The target is a bacterial metallopeptidase family protein, possibly a single domain of it: MAATDFDQLVKRALKRIPAEFREIMQRENIAVVVLDWPDPQLVEEVLGDKTDLLYGLFTGIPLPDRQTQDMELPNIIHLFRGPLEQDFPAPGELEREVAITLFHEIGHFMGMDEETLEKRGYG

The starting binder is a nanobody, numbered sequentially like the target: EVQLVESGGGLVQPGRSLTLSCAASGFPVFLAMMGWYRQAPGKQRELVAAIFDETTMYADSVKGRFTISRDNAKNSIYLQMNSLRPEDTALYYCAARPDGGTTQYWGQGTQVTVSS

Computed backbone of the complex, before any changes:
Amino acid sequence: MAATDFDQLVKRALKRIPAEFREIMQRENIAVVVLDWPDPQLVEEVLGDKTDLLYGLFTGIPLPDRQTQDMELPNIIHLFRGPLEQDFPAPGELEREVAITLFHEIGHFMGMDEETLEKRGYG
Amino acid sequence: EVQLVESGGGLVQPGRSLTLSCAASGFPVFLAMMGWYRQAPGKQRELVAAIFDETTMYADSVKGRFTISRDNAKNSIYLQMNSLRPEDTALYYCAARPDGGTTQYWGQGTQVTVSS
Repeated sequence: MAATDFDQLVKRALKRIPAEFREIMQRENIAVVVLDWPDPQLVEEVLGDKTDLLYGLFTGIPLPDRQTQDMELPNIIHLFRGPLEQDFPAPGELEREVAITLFHEIGHFMGMDEETLEKRGYG
Repeated sequence: EVQLVESGGGLVQPGRSLTLSCAASGFPVFLAMMGWYRQAPGKQRELVAAIFDETTMYADSVKGRFTISRDNAKNSIYLQMNSLRPEDTALYYCAARPDGGTTQYWGQGTQVTVSS
């Protein structure tokens, strides 16, 4: 899929996220950034095996722990197109999984644990 | 112990270029959100550029002129500053948020002065 087509898919997937979370992301200046593939050493650090597929990653300070936004380095939700397209090649399936991934990473920004994330629509 | 040591600042004429370096120790830069800030006299410290993995971000005022980069082997980041303007005059700081942490570390800063 061309990069611009995936960017449009991500915009559609963001609209599937509850509006209150999107508003928080805008207010707190959380960027959603697409990369093709994560660095394998990053994958090993996050998942414990550099050959695993990492779909998304929140990098930053969760909202409950933040102190001042002006001096903080950026908080970013990464989406990794390569892993996502590899596991979810059908376009409708891909958009749904991107939305699931985004919501999961937004949950991490909001300070939710894995149990709470599962209750809200992933488990 | 985390340390960030900036270098490469100096006095340059408008339109010229400088490269700033930040050598990090105590953590691998490839696992960290790294960035450059600057503070002009009487102003607040502002983000200039940041890098994590292959993702870079820039302040609007420097887009197209400045480039942040990372060298994992040297455990360092750089800021290539082209087409320098007098308003780029500032103390430039390296900043890091290492892997998984909530602590942001700062270097001591390196002065860039752009003047005729």

All structures and binding changes here are computed, not measured, and reflect how a structure prediction model rates each variant's interface.

## Variant 1: Met33Gly

What happens when Met33Gly removes a side chain from the binder's CDR1?

Prediction: The modelled interaction gets weaker. Met33 rests against the target's Leu73, Pro74 and Ile76, a nonpolar patch that glycine has no side chain to cover. That is a plausible cause, though the variant cannot be placed reliably on the target. The starting design remains the template, the best design so far and the base for the next edit.

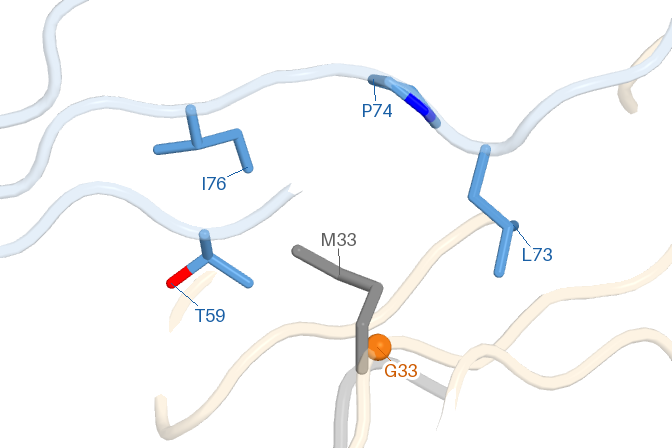
Met33Gly beside target Thr59, Leu73, Pro74 and Ile76, with the old side chain gray, the new one orange and target residues blue. Here and below, any dashes link polar atoms that lie close in one sampled model; some don't hold up in repeat predictions, and the text doesn't count them.

## Variant 2: Thr102Ser

Does dropping a methyl group in CDR3, through Thr102Ser, make a difference?

Prediction: Predicted affinity stays about level. Thr102 leans on target Ile61, whereas serine only grazes Ile61 and Asp65. Binder Glu54 also loses touch with target Leu35. These contacts seem to matter little, and the template is unchanged.

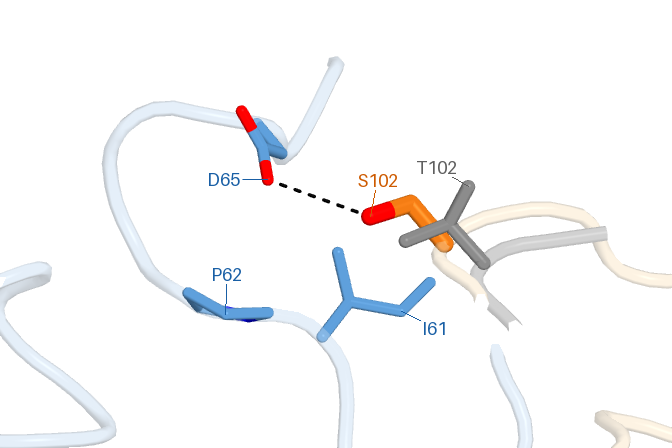
Thr102Ser near target Ile61, Pro62 and Asp65.

## Variant 3: Met33Tyr

How does the binder respond to an aromatic ring, introduced by Met33Tyr?

Prediction: It is predicted to bind worse, so Met33 stays. No dependable bound arrangement emerges. With glycine also unfavorable, the target's Leu73, Pro74 and Ile76 may need a side chain that fills the space yet bends to fit, as methionine can.

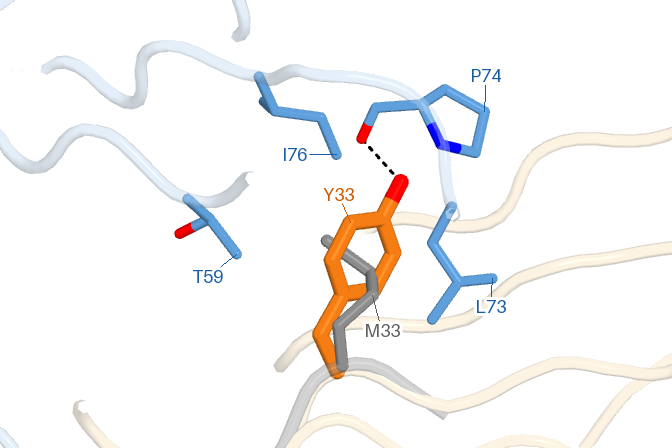
Met33Tyr with target Thr59, Leu73, Pro74 and Ile76.

## Variant 4: Phe30Ile

What follows when Phe30Ile exchanges a CDR1 ring for a branched aliphatic side chain?

Prediction: Predicted affinity rises sharply. Phe30 touches only Gln41 of the target, while isoleucine meets both Gln41 and Asp39. Its compact shape probably fits better where the target's loop runs into a helix. This variant becomes the template.

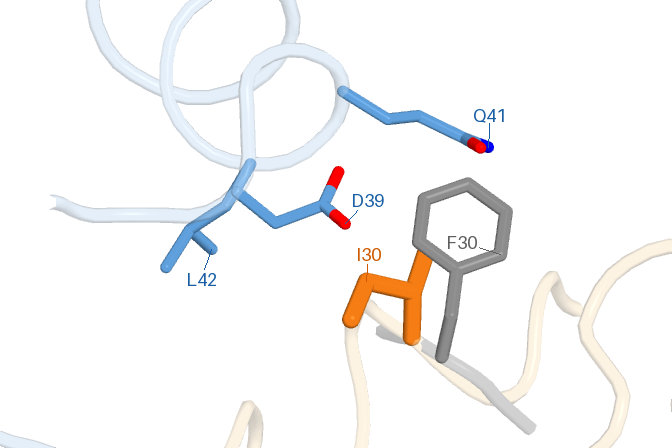
Phe30Ile beside target Asp39, Gln41 and Leu42.

## Variant 5: Leu31Val + Thr102Ser

What is the effect of trimming two binder side chains with Leu31Val + Thr102Ser?

Prediction: The predicted effect is positive. Valine keeps leucine's contact with target Glu45 but gives up Leu42. Residue 102 trades packing against target Ile61 and Asp65 for a hydrogen bond to Asp65, and binder Asn72 gains a hydrogen bond to target Asp39. This comparison alone cannot divide the credit. Both edits enter the template.

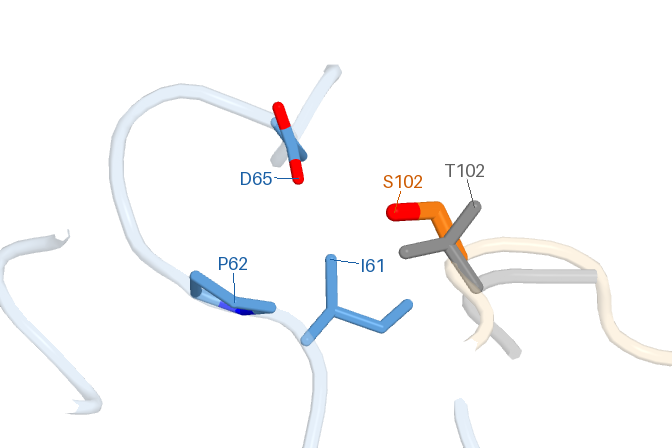
Thr102Ser, one of the paired edits, near target Ile61, Pro62 and Asp65.

## Variant 6: Val31Leu

What if Val31Leu restores leucine while Ser102 stays?

Prediction: The modelled interaction weakens. Leucine reaches target Leu42 as well as Glu45, but binder Asn72 loses its hydrogen bond to target Asp39. The smaller valine may let the binder settle more comfortably, despite touching less itself. The template keeps Val31.

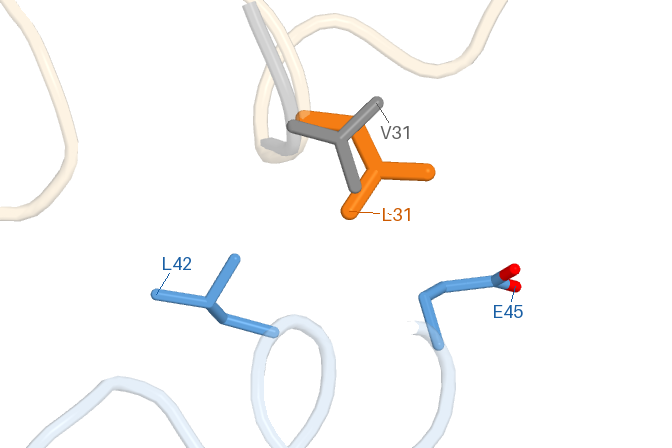
Val31Leu next to target Leu42 and Glu45.

## Variant 7: Phe52Asn

How does Phe52Asn, which puts a small polar amide in CDR2, fare?

Prediction: The variant is predicted to bind far worse and is set aside. Phe52 spans the target's Leu42, Leu57, Thr59 and His78. Asparagine hydrogen-bonds to Thr59 and His78 but reaches neither leucine. Those bonds, and new packing by binder Pro28 and Thr55, apparently cannot replace the ring's hydrophobic contact.

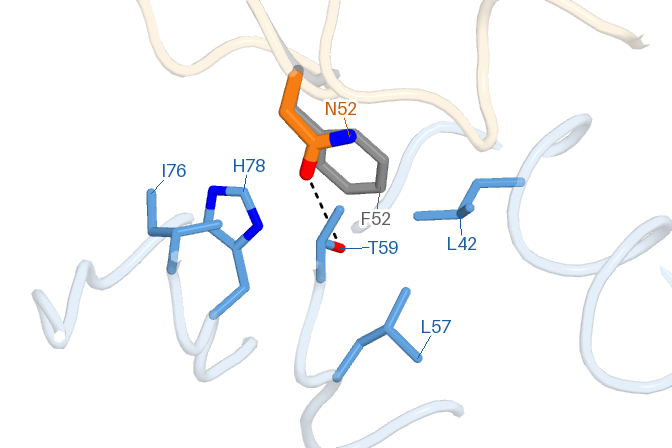
Phe52Asn among target Leu42, Leu57, Thr59, Ile76 and His78.

## Variant 8: Ser102Thr

Does returning the methyl group with Ser102Thr change anything in this template?

Prediction: The predicted effect is essentially neutral, and Ser102 stays. Threonine lies against target Ile61 and Asp65 in place of serine's hydrogen bond to Asp65, seemingly an even trade. Together with variants 2 and 6, this points to Leu31Val as the source of the gain in variant 5.

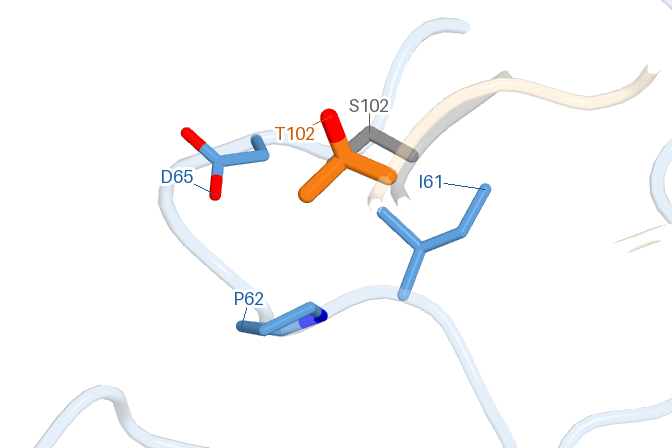
Ser102Thr with target Ile61, Pro62 and Asp65.

## Variant 9: Phe52Glu

What does a negative charge do when Phe52Glu places it in CDR2?

Prediction: Predicted affinity falls steeply. Glutamate hydrogen-bonds to target Thr59 and touches His78, but like asparagine it leaves Leu42 and Leu57. Binder Arg70 and Asn72 also lose their salt bridge and hydrogen bond, respectively, to target Asp39. Lost hydrophobic packing is the likely common cost of both polar replacements, and Phe52 is retained.

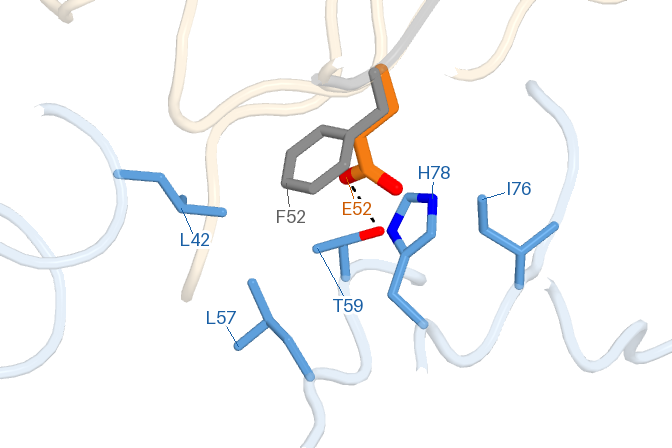
Phe52Glu among target Leu42, Leu57, Thr59, Ile76 and His78.

## Variant 10: Arg97Gly

What comes of removing a long CDR3 side chain with Arg97Gly?

Prediction: The predicted effect is negative. Arg97 lies along target Gly60, Ile61 and Leu73 and hydrogen-bonds to the backbone of Leu73 and Pro74. Glycine merely brushes Leu73. Arginine's reach and hydrogen-bond donors probably secure this target loop better than the contacts that binder Pro28 and Pro98 pick up can compensate for. Arg97 stays.

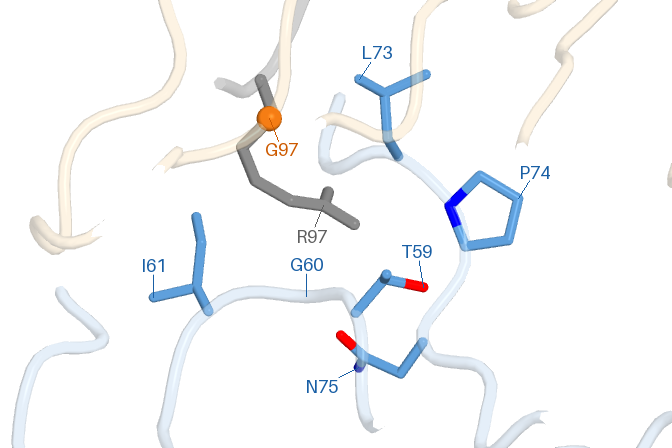
Arg97Gly near target Gly60, Ile61, Leu73 and Pro74.

## Variant 11: Ile30Ser

Where does Ile30Ser, with its small hydroxyl side chain, leave the binder?

Prediction: The modelled interaction gets much weaker. In the current template, Ile30 sits against target Asp39, Gln41 and Leu42. Serine contacts only Gln41, and its hydrogen bond there seems a poor substitute for nonpolar bulk. Binder Asp99 also comes near target Glu45, which may add charge repulsion. The edit is dropped.

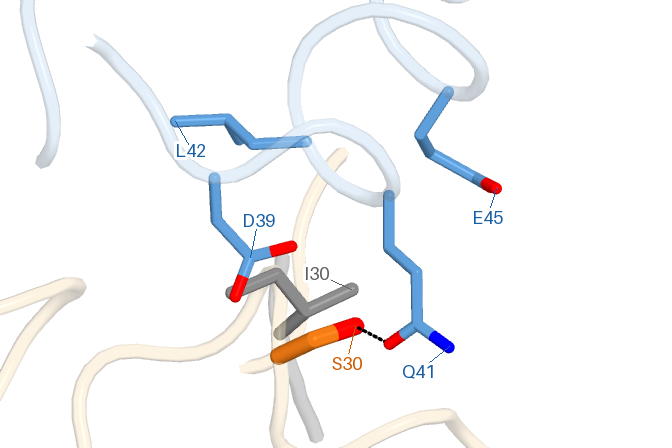
Ile30Ser beside target Asp39, Gln41, Leu42 and Glu45.

## Variant 12: Ile30Tyr

And how does a larger residue behave at the same position, in Ile30Tyr?

Prediction: This variant is predicted to bind worse. Tyrosine touches target Gln41 and Glu45 but misses Asp39 and Leu42. Binder Asp53 no longer sits near the like-charged target Asp39, yet that does not rescue it. Isoleucine outranks both rings and serine, suggesting a site for a medium-sized aliphatic group, and it remains in the template.

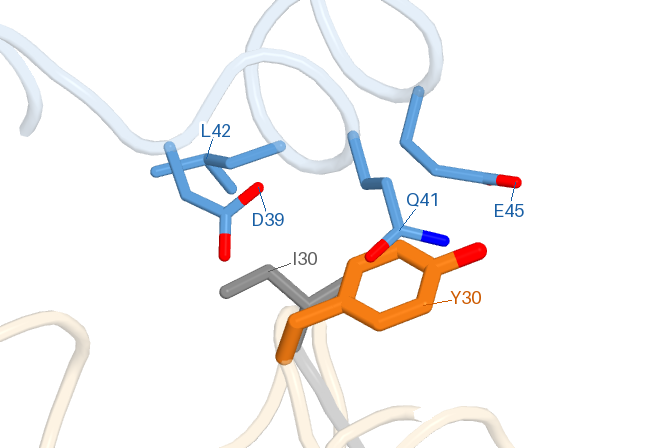
Ile30Tyr beside target Asp39, Gln41, Leu42 and Glu45.

## Variant 13: Thr55Ala

What happens when Thr55Ala reduces a CDR2 side chain to a methyl group?

Prediction: There is a large fall in predicted affinity. Thr55 touches target Val33 and hydrogen-bonds to His78, while alanine does neither and meets Leu35 instead. Threonine's pairing of methyl and hydroxyl likely suits this mixed surface on the target's strands, although contacts lost by binder Met33 and Asn72 may contribute. Thr55 is kept.

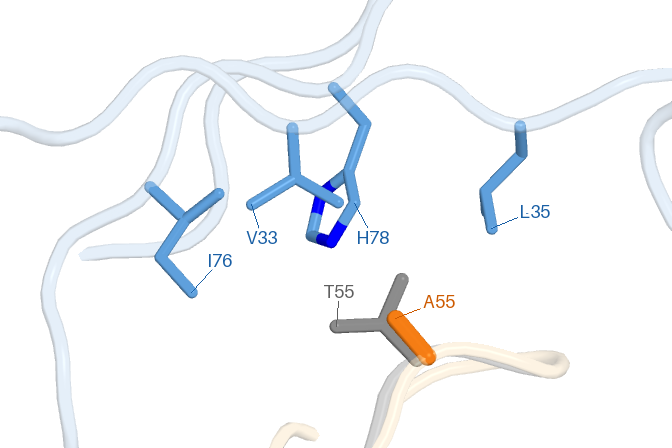
Thr55Ala with target Val33, Leu35, Ile76 and His78.

## Variant 14: Ile30Asn + Arg97His

How does editing CDR1 and CDR3 together, with Ile30Asn + Arg97His, turn out?

Prediction: The predicted effect is strongly negative, and the template stands. The complex is too uncertain for new contacts to be read. Asparagine could spoil the packing around target Leu42, and histidine may be too short to bond to the backbone of target Leu73 and Pro74, but neither edit can be singled out.

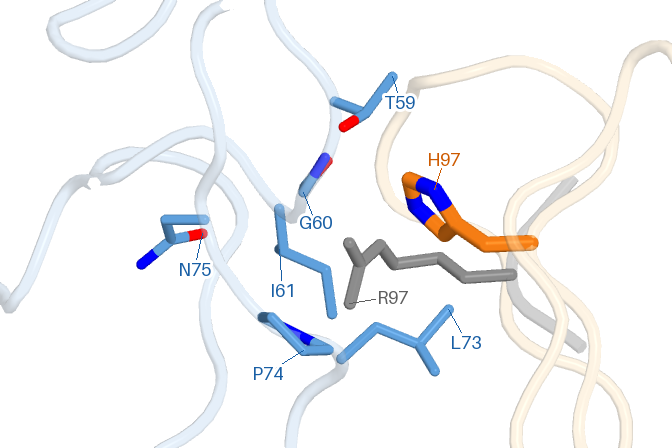
Arg97His, one of the paired edits, near target Gly60, Ile61, Leu73 and Pro74.

## Variant 15: Thr55Arg + Ser102Asn

What results when Thr55Arg + Ser102Asn replaces two hydroxyl side chains with longer polar ones?

Prediction: The variant is predicted to bind much worse, so neither edit is kept. In the template, these positions hydrogen-bond to target His78 and Asp65, respectively. Arginine might crowd the site by His78, but with two edits and no trustworthy placement of the binder, the cause stays open.

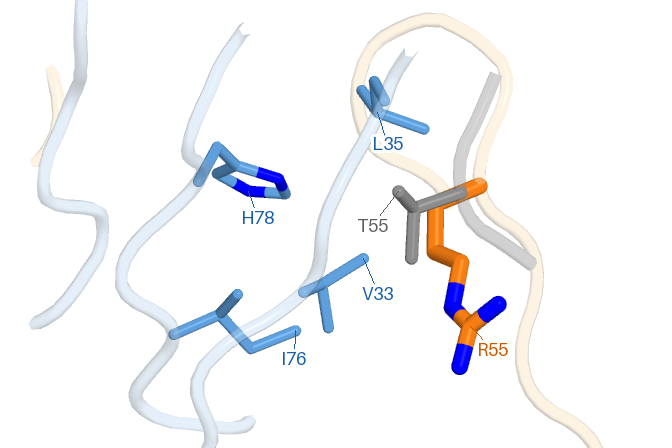
Thr55Arg, one of the paired edits, with target Val33, Leu35, Ile76 and His78.

## Variant 16: Asp99Ile

What does Asp99Ile do by turning an acidic CDR3 residue hydrophobic?

Prediction: The modelled interaction gets stronger, and the edit joins the template. Asp99 has no consistent target contact, and isoleucine only skims target Leu42, Val46 and Thr59. Binder Asn72 even loses its hydrogen bond to target Asp39, so the contacts alone do not explain the gain. Removing a negative charge near target Glu45, which Asp99 approaches in some models, may help.

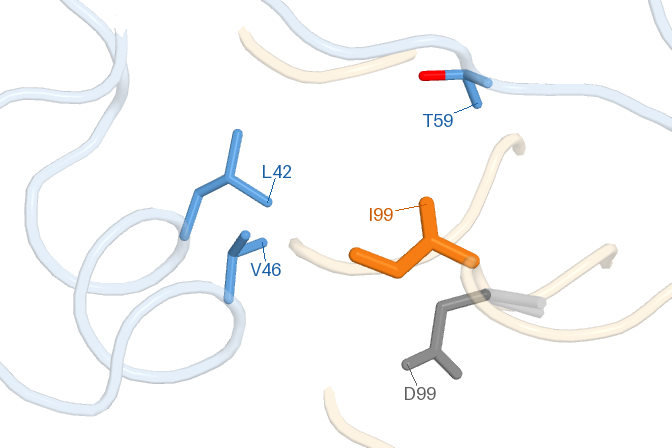
Asp99Ile near target Leu42, Val46 and Thr59.

## What the predictions favor

The best design carries Phe30Ile + Leu31Val + Asp99Ile + Thr102Ser and is predicted to bind far better than the start: EVQLVESGGGLVQPGRSLTLSCAASGFPVIVAMMGWYRQAPGKQRELVAAIFDETTMYADSVKGRFTISRDNAKNSIYLQMNSLRPEDTALYYCAARPIGGSTQYWGQGTQVTVSS

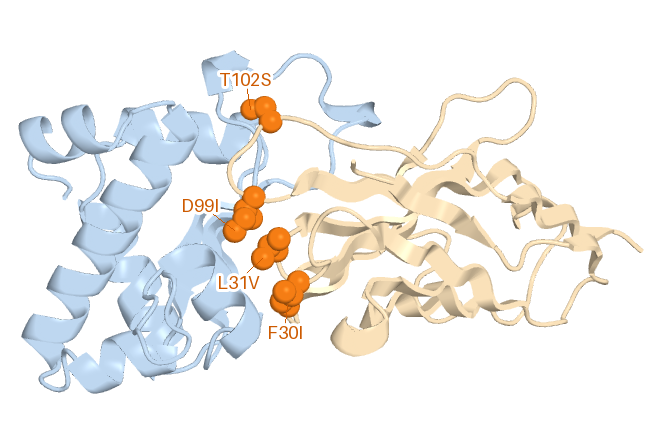
The final complex, with the target pale blue, the binder pale orange and side chains that differ from the start as orange spheres.

The predictions favor hydrophobic side chains matched in shape to each site. In the binder, that means isoleucine at 30 against target Asp39, Gln41 and Leu42, valine over leucine at 31, flexible methionine at 33 across target Leu73, Pro74 and Ile76, and phenylalanine at 52 reaching target Leu42 and Leu57.

Polar groups are favored where they combine with a good fit: binder Thr55 bonds to target His78, and binder Arg97 to the backbone of target Thr59, Leu73 and Pro74. Binder Tyr37 and Gln104 also bond to the backbone around target Met71 and Leu73, though no variant tests them. Binder position 102 accepts serine or threonine, and 99 does better with isoleucine than aspartate.

The predictions argue against rings or serine at 30, glycine or tyrosine at 33, and cutting back the side chains at 55 or 97. They especially disfavor giving up hydrophobic packing at 30 or 52 in exchange for a hydrogen bond.